Designing a minibinder for a MarR family transcriptional regulator

This site on a MarR family transcriptional regulator from Pseudoalteromonadaceae mixes hydrophobic side chains with amides, acids and bases. A 68-residue helical binder has to cover the greasy surface while finding partners for the polar groups it takes out of water.

Target sequence: MSNNLSDNVCFTLYSATNALIRAFRPILEAYDLTYPQYIVMHSLWYNNQVSLKALSHDTHLDSGTLTPIVKRLESKGLLTRQVSNEDERKKVISLTEQGMQLKIDAEELSTKLMAGSNMSLERIELLRELTLELHTDLTKTDLTKG

Starting binder: SSLFQQFADLAGQHKKDFFHAMEAADELKDVEPGSPKAKKLEKEIRDLAAAMASIEAQMISVVEKMNQ

Predicted starting complex, target first:
């Protein structure tokens, strides 16, 4: 029987994801962001002033994963955490002026990342479609009936 | 529980440790070398690296069972 890890889709997806995250590191270093910090900032650039719960939903990261990322971004002066006027137990995460000014063009990042790959744009688009299909199926999300 | 779910759970925990280690390393850049805070972060990074290696071995074991 074959024990080749590369024949297993779970392992190949996992390996490719880690490689992608590592490839982002030198690109994001120019902005003084880690990959998880970029994910949070990207979400906030398009949906600012949100609870931790809403941010968790938007980024697909649980609160335990998000809390150290948000704390690190706050220490960099890119966001603040403030108690909600409506509920003292809720905190609102808001971009600072510096955080808003940092806004990074996602298309530019994608272009820099793909410059390091031999995959054609057609193959990358197919990969996007297949991974989206798999994610929808495994999370039982009915995006088509929306 | 299925082997697929076991792999997914391991991958999820590995991602949490990976992100945690990235944040600790980022913080370490701003901390005085040799300080108590730096030593704490360095130990945390080493502990996370060891945890990730253990999870990787478990993920390989799950994949091997999938292939049986």
């Amino acid at each position: 029987m074959s024990n080749n890890l590369s024949d297993n889709v779970c392992f190949t997806l996992y390996s490719a994801t880690n490689a992608l995250i590592r490839a982002f590191r030198p690109i994001l270093e120019a902005y003084d962001l880690t990959y998880p910090q970029y994910i949070v900032m990207h979400s906030l650039w398009y949906n600012n002033q949100v609870s931790l719960k809403a941010l968790s939903h938007d980024t697909h990261l649980d609160s335990g994963t998000l809390t150290p990322i948000v704390k690190r971004l706050e220490s960099k002066g890119l966001l603040t955490r403030q108690v909600s006027n409506e509920d003292e137990r809720k905190k609102v995460i808001s971009l600072t002026e510096q955080g808003m000014q940092l806004k990074i063009d996602a298309e530019e990042l994608s272009t820099k990342l793909m410059a390091g790959s031999n995959m054609s744009l057609e193959r990358i688009e197919l990969l996007r479609e297949l991974t989206l299909e798999l994610h929808t199926d495994l999370t039982k999300t009915d995006l088509t009936k929306g | 529980s299925s082997l697929f779910q076991q792999f997914a759970d391991l991958a999820g925990q590995h991602k949490k440790d990976f992100f945690h280690a990235m944040e600790a390393a980022d913080e370490l850049k701003d901390v005085e070398p040799g300080s108590p805070k730096a030593k704490k972060l360095e130990k945390e990074i080493r502990d996370l690296a060891a945890a990730m290696a253990s999870i990787e071995a478990q993920m390989i074991s799950v994949v091997e069972k999938m292939n049986q």

All structures and outcomes here are computed predictions about the interface, not measurements. Mutations are always in the binder, and each design is compared with the parent sequence, the best one so far.

1. Phe7 goes to Ile, Phe19 to Glu, Met22 to Ser and Val63 to His. On the target, Phe7 touches Cys10 and Tyr14; Phe19 sits among Tyr35, Pro36, Leu61 and Thr65; Met22 meets Ile21 and Pro36; and Val63 meets Leu5 and Asn8. Predicted affinity is sharply down. No reliable complex emerges, plausibly because several hydrophobic contacts are weakened at once.

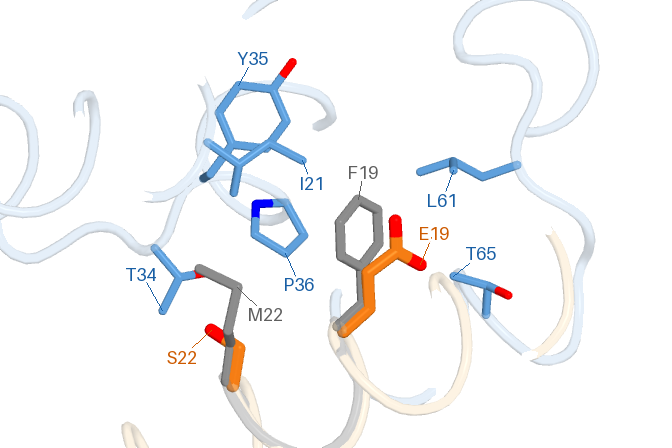
Phe19 to Glu and Met22 to Ser, overlaid on the parent pose near target Ile21, Tyr35 and Pro36, with old side chains gray, new ones orange and target residues blue. These views use one predicted model apiece and draw its polar contacts as dashes; the text counts only contacts that most of the models share.

2. Asp26 goes to Glu and Glu64 to Thr. Asp26 forms salt bridges with target Arg72 and Lys76 and hydrogen-bonds to Gln37, while Glu64 has no steady partner. The pair is predicted to reduce affinity greatly. Glu26 keeps those interactions, but a backbone hydrogen bond with target Arg72 disappears, and binder Glu27 and Lys29 lose their contacts. The extra methylene may disturb the local fit.

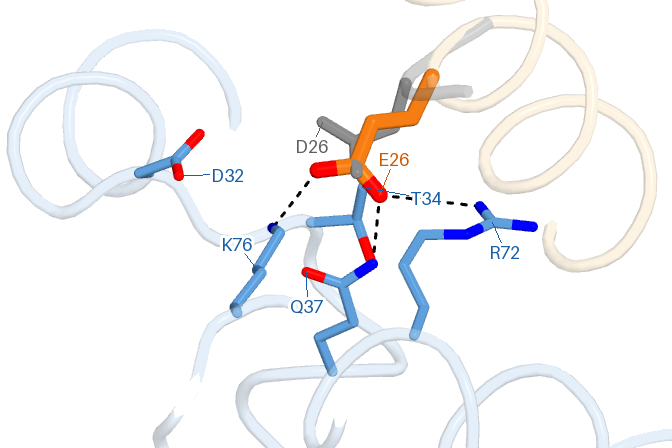
Asp26 to Glu beside target Gln37, Arg72 and Lys76.

3. Lys16 goes to Thr, Glu23 to Trp, and both Glu64 and Asn67 to Thr. Lys16 pairs with target Asp62, and Glu23 hydrogen-bonds to target Thr34 and Gln37. Modelled affinity declines steeply. The binder cannot be placed with confidence, perhaps because both polar attachments are removed.

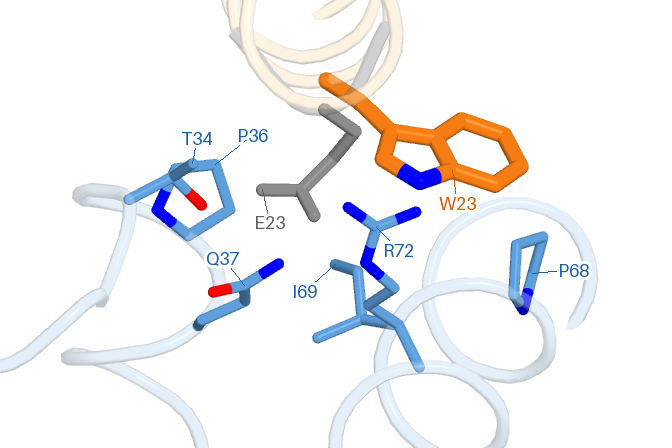
Glu23 to Trp beside target Thr34, Gln37 and Ile69.

4. Asp17 and Ala21 both go to Tyr, and Met22 to Glu. Only Met22 has steady contacts, with target Ile21 and Pro36. Predicted affinity is flat, so the parent sequence stays. Neither tyrosine engages, while Glu22 keeps target Pro36 and gains a salt bridge to Arg25, which may offset the lost packing.

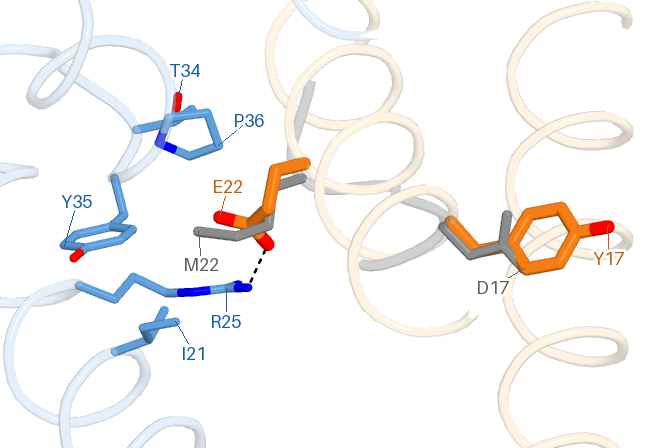
Met22 to Glu and Asp17 to Tyr, with target Ile21, Arg25 and Pro36.

5. Glu27, which rests against target Arg72, goes to Asp, and Glu64 goes to His. These mutations are predicted to preserve affinity and are not kept. Asp27 hardly reaches target Arg72 and His64 only grazes target Asn3 and Leu5, suggesting that both positions are peripheral.

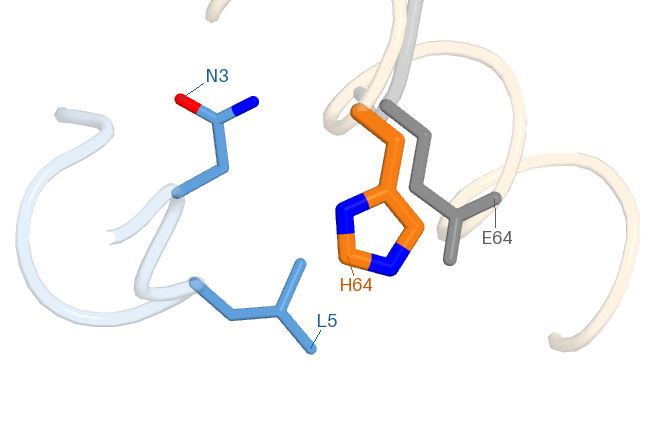
Glu64 to His near target Asn3 and Leu5.

6. Phe19 goes to His, Glu27 to Leu, Met59 to Glu and Glu64 to Lys. Phe19 covers the patch around target Tyr35, and Met59 lies against target Tyr14. Computed affinity falls far below the parent's. There is no dependable binding mode, and polar groups at two hydrophobic contacts are a likely cause.

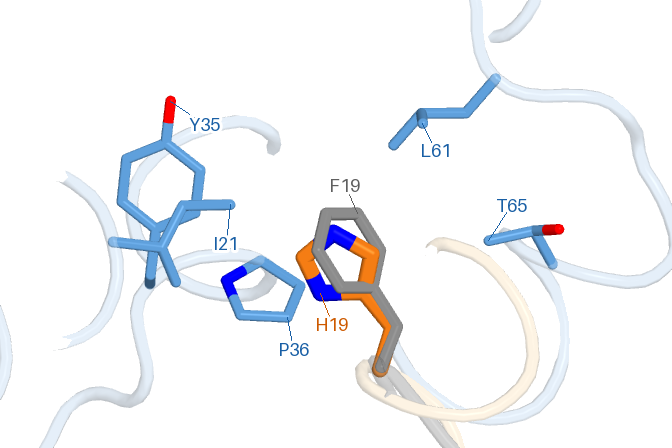
Phe19 to His, overlaid on the parent pose among target Tyr35, Pro36 and Leu61.

7. Phe18 goes to Asp, Glu23 to Tyr, Val63 to Leu and Asn67 to Gln. Phe18 touches target Ile21 and Arg22, and Glu23 bonds to target Thr34 and Gln37. Predicted affinity is down. Asp18 finds no partner, and Tyr23 trades the hydrogen bonds for contact with target Pro68 and Arg72. Leu63 reaches target Phe11, apparently without making up the difference.

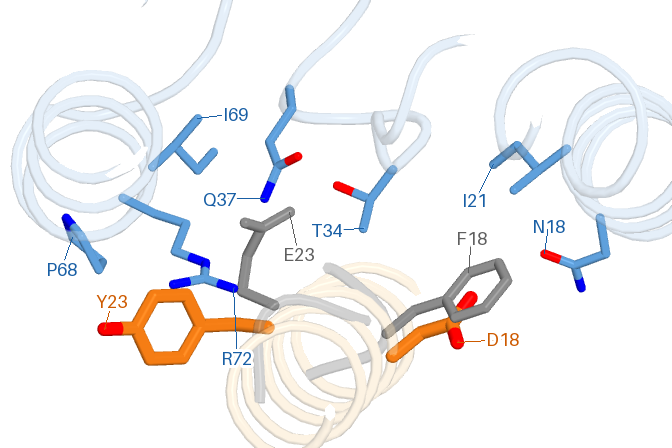
Glu23 to Tyr and Phe18 to Asp, with target Ile21, Gln37, Pro68 and Arg72.

8. His14 goes to Tyr and Lys15 to Arg. His14 leans on and hydrogen-bonds to target Tyr14, while Lys15 skims target His60 and Leu61. The pair is predicted to enhance affinity, and this becomes the parent sequence. Binder Tyr14 keeps the ring contact and hydrogen-bonds to target Arg22, while binder Glu56 now bonds to target Tyr14. Arg15 remains marginal, so the rearranged hydrogen bonds may explain the gain.

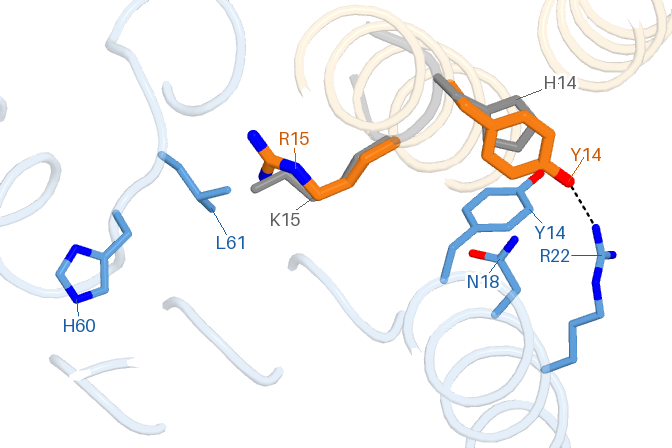
His14 to Tyr and Lys15 to Arg, with target Tyr14, Arg22, His60 and Leu61.

9. Phe7, against target Cys10 and Tyr14, goes to Arg, and Glu23, bonded to target Thr34 and Gln37, goes to Lys. Modelled affinity drops steeply. No convincing complex forms, probably because one mutation puts charge on a hydrophobic surface and the other swaps a hydrogen-bond acceptor for a cation near target Arg72.

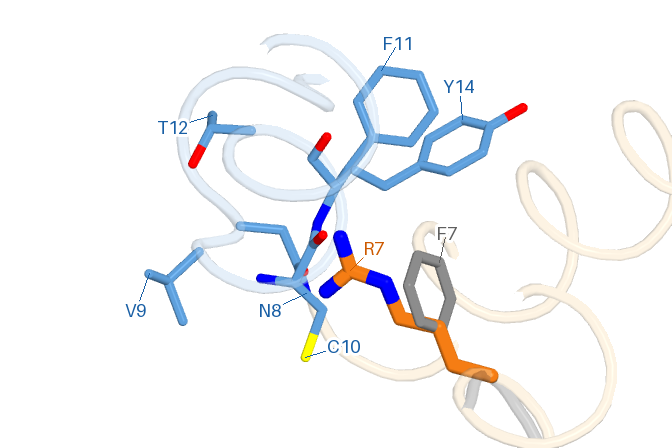
Phe7 to Arg, overlaid on the parent pose near target Cys10, Phe11 and Tyr14.

10. Asp26 goes to Ser, Ile60 to Phe and Glu64 to Tyr. Asp26 bridges target Arg72 and Lys76, and Ile60 touches target Leu5. Predicted affinity is far lower. Phe60 adds contact with target Phe11, but Ser26 loses both salt bridges, which is likely the main cost.

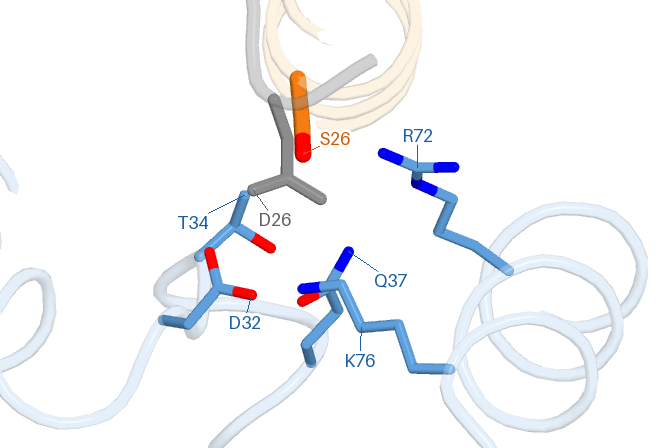
Asp26 to Ser beside target Gln37, Arg72 and Lys76.

11. Phe4 goes to Asn, Phe7 to Arg, Phe18 to Tyr and Lys29 to Arg. Phe4 and Phe7 cover target Cys10, Phe18 meets target Ile21, and Lys29 pairs with target Asp32. The set is predicted to weaken binding severely. The binder's placement is uncertain, and stripping both rings from target Cys10 is the chief suspect.

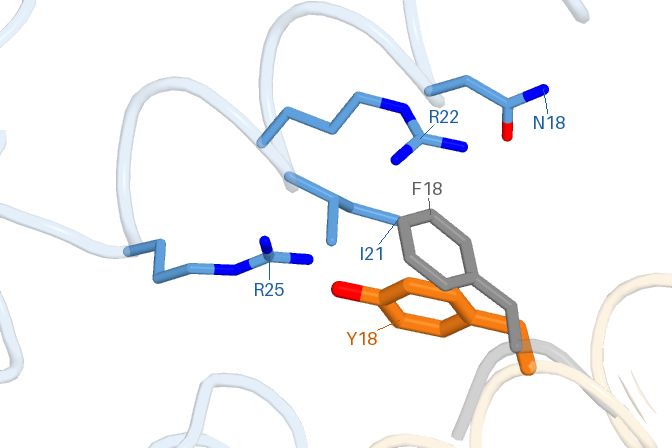
Phe18 to Tyr, overlaid on the parent pose near target Ile21 and Arg22.

12. His20 goes to Leu, Ile55 to Leu, Val63 to Ala and Glu64 to Arg. Only Val63 has firm contacts, with target Leu5 and Asn8. Computed affinity improves, and all four are carried forward. Leu20 settles against target Pro68, while the Ala63 backbone and binder Asn67 hydrogen-bond to target Asn8. The new packing, the new bonds or both could be responsible.

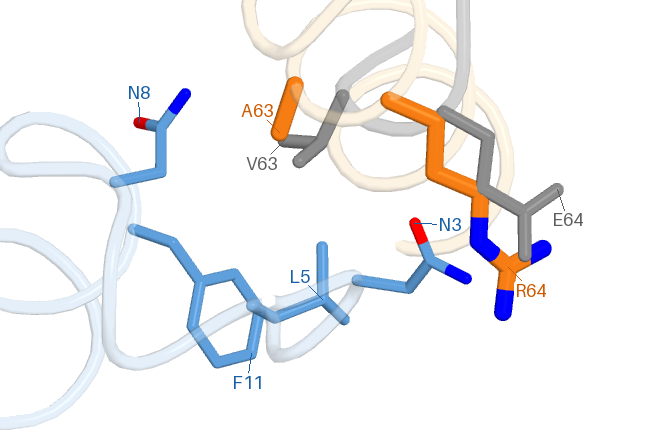
Val63 to Ala and Glu64 to Arg near target Leu5 and Asn8.

13. Phe18 goes to Gln, Glu32 to Lys and Leu48 to His. Phe18 lies on target Ile21 and Arg22, and the other two make no steady contact. Predicted affinity is up, giving a new parent sequence. Gln18 scarcely engages, but binder Arg15 now lies along target Thr17 and Ile21 and hydrogen-bonds to Asn18. Removing the ring may make room for it, though no mutation is tested alone.

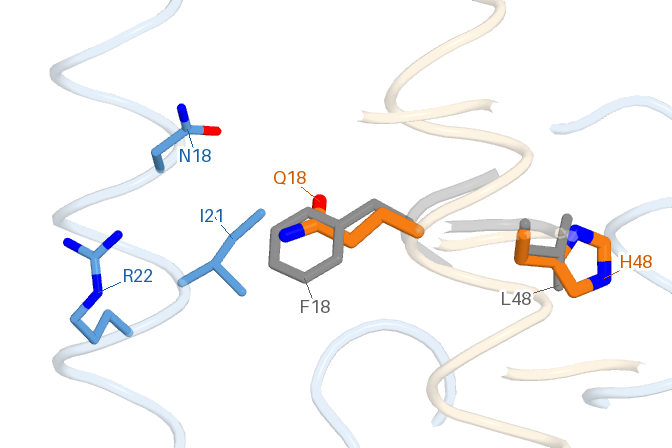
Phe18 to Gln and Leu48 to His, with target Asn18, Ile21 and Arg22.

14. Glu23 goes to Leu and Glu56 to Tyr. The first acid hydrogen-bonds to target Thr34 and Gln37, the second to target Tyr14. The pair is predicted to reduce affinity. Both replacements still touch the target but make none of those bonds, suggesting that packing is an inadequate substitute.

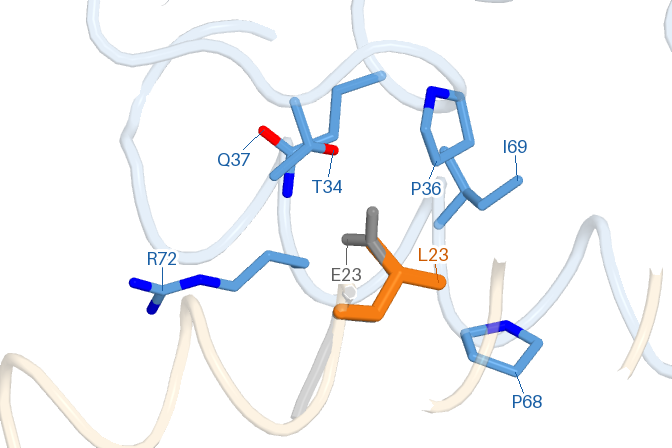
Glu23 to Leu beside target Gln37, Pro68 and Ile69.

15. Gln18 goes to Val, Asp26 and Met66 both to Trp, and Asn67 to Leu. On the target, Asp26 holds Arg72 and Lys76, Met66 touches Cys10, and Asn67 bonds to Asn4 and Asn8. Modelled affinity declines sharply. Trp26 lies against both basic residues without balancing their charge, and Leu67 gives up the hydrogen bonds. Both losses probably contribute.

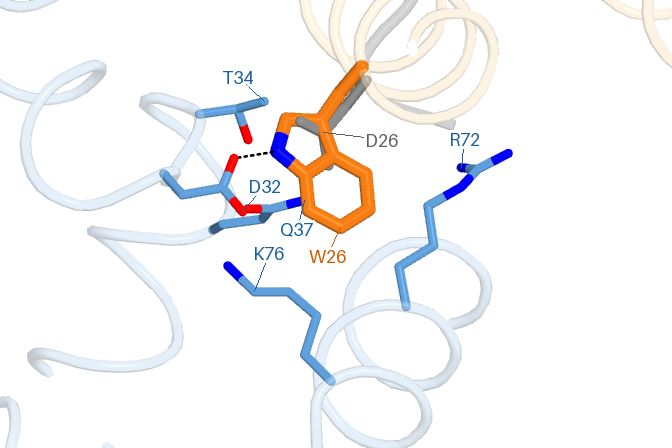
Asp26 to Trp beside target Asp32, Arg72 and Lys76.

16. Arg15 goes to Gln, Lys40 to Arg, Ala63 to Val and Arg64 to Gln. Arg15 engages target Thr17, Asn18 and Ile21, and Ala63 bonds to target Asn8. Predicted affinity is level, and the parent sequence stands. Gln15 loses those contacts, but Val63 reaches target Leu5 and Phe11 and binder Gln18 bonds to target Asn18, perhaps in compensation.

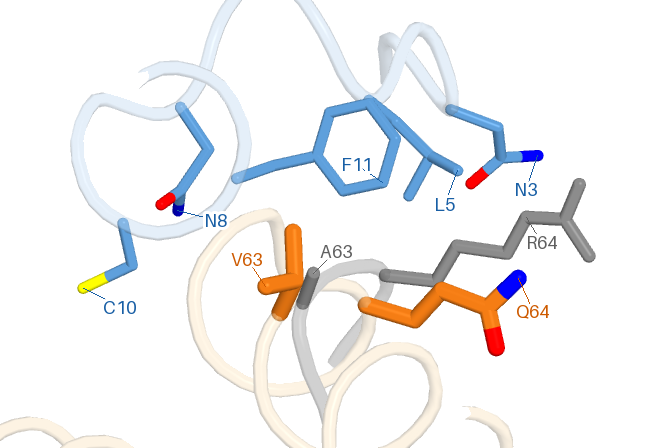
Ala63 to Val and Arg64 to Gln near target Leu5, Asn8 and Phe11.

The best overall is design 13, which also carries the mutations of designs 8 and 12. Its interface is confidently modelled, and it is predicted to bind far better than the starting binder.

Final sequence: SSLFQQFADLAGQYRKDQFLAMEAADELKDVKPGSPKAKKLEKEIRDHAAAMASLEAQMISVARKMNQ

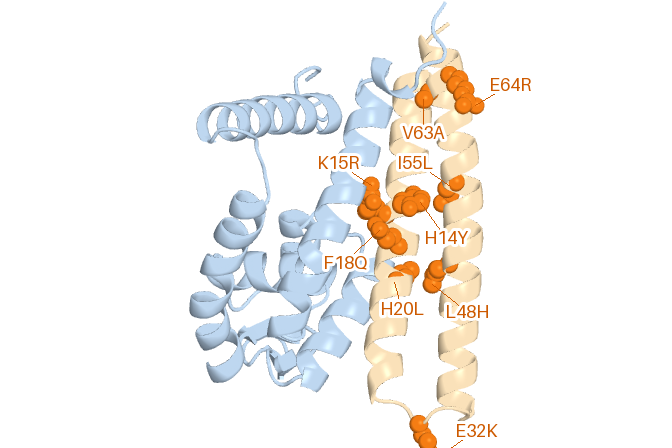
The final complex, with the target pale blue, the binder pale orange and side chains changed from the start as orange spheres.

The predictions favor hydrophobic anchors interspersed with well-fitted polar groups, although grouped mutations make each assignment an inference. On the binder's first helix, they favor aromatic Phe4 and Phe7 over target Cys10, Phe19 against target Tyr35, Pro36 and Leu61, and aliphatic Leu20 on target Pro68. The polar patch suits two acids: Glu23 for target Thr34 and Gln37, and the short Asp26 for target Arg72 and Lys76. Binder Tyr14, Glu56 and Met59 gather around target Tyr14, while Ala63 and Asn67 hydrogen-bond to target Asn8.

Binder positions 15, 18, 22, 27 and 63 tolerate some change. The predictions argue against polar or charged replacements for the aromatic anchors, and against altering Glu23 or Asp26, since every design that does so fares worse, even when the charge is kept.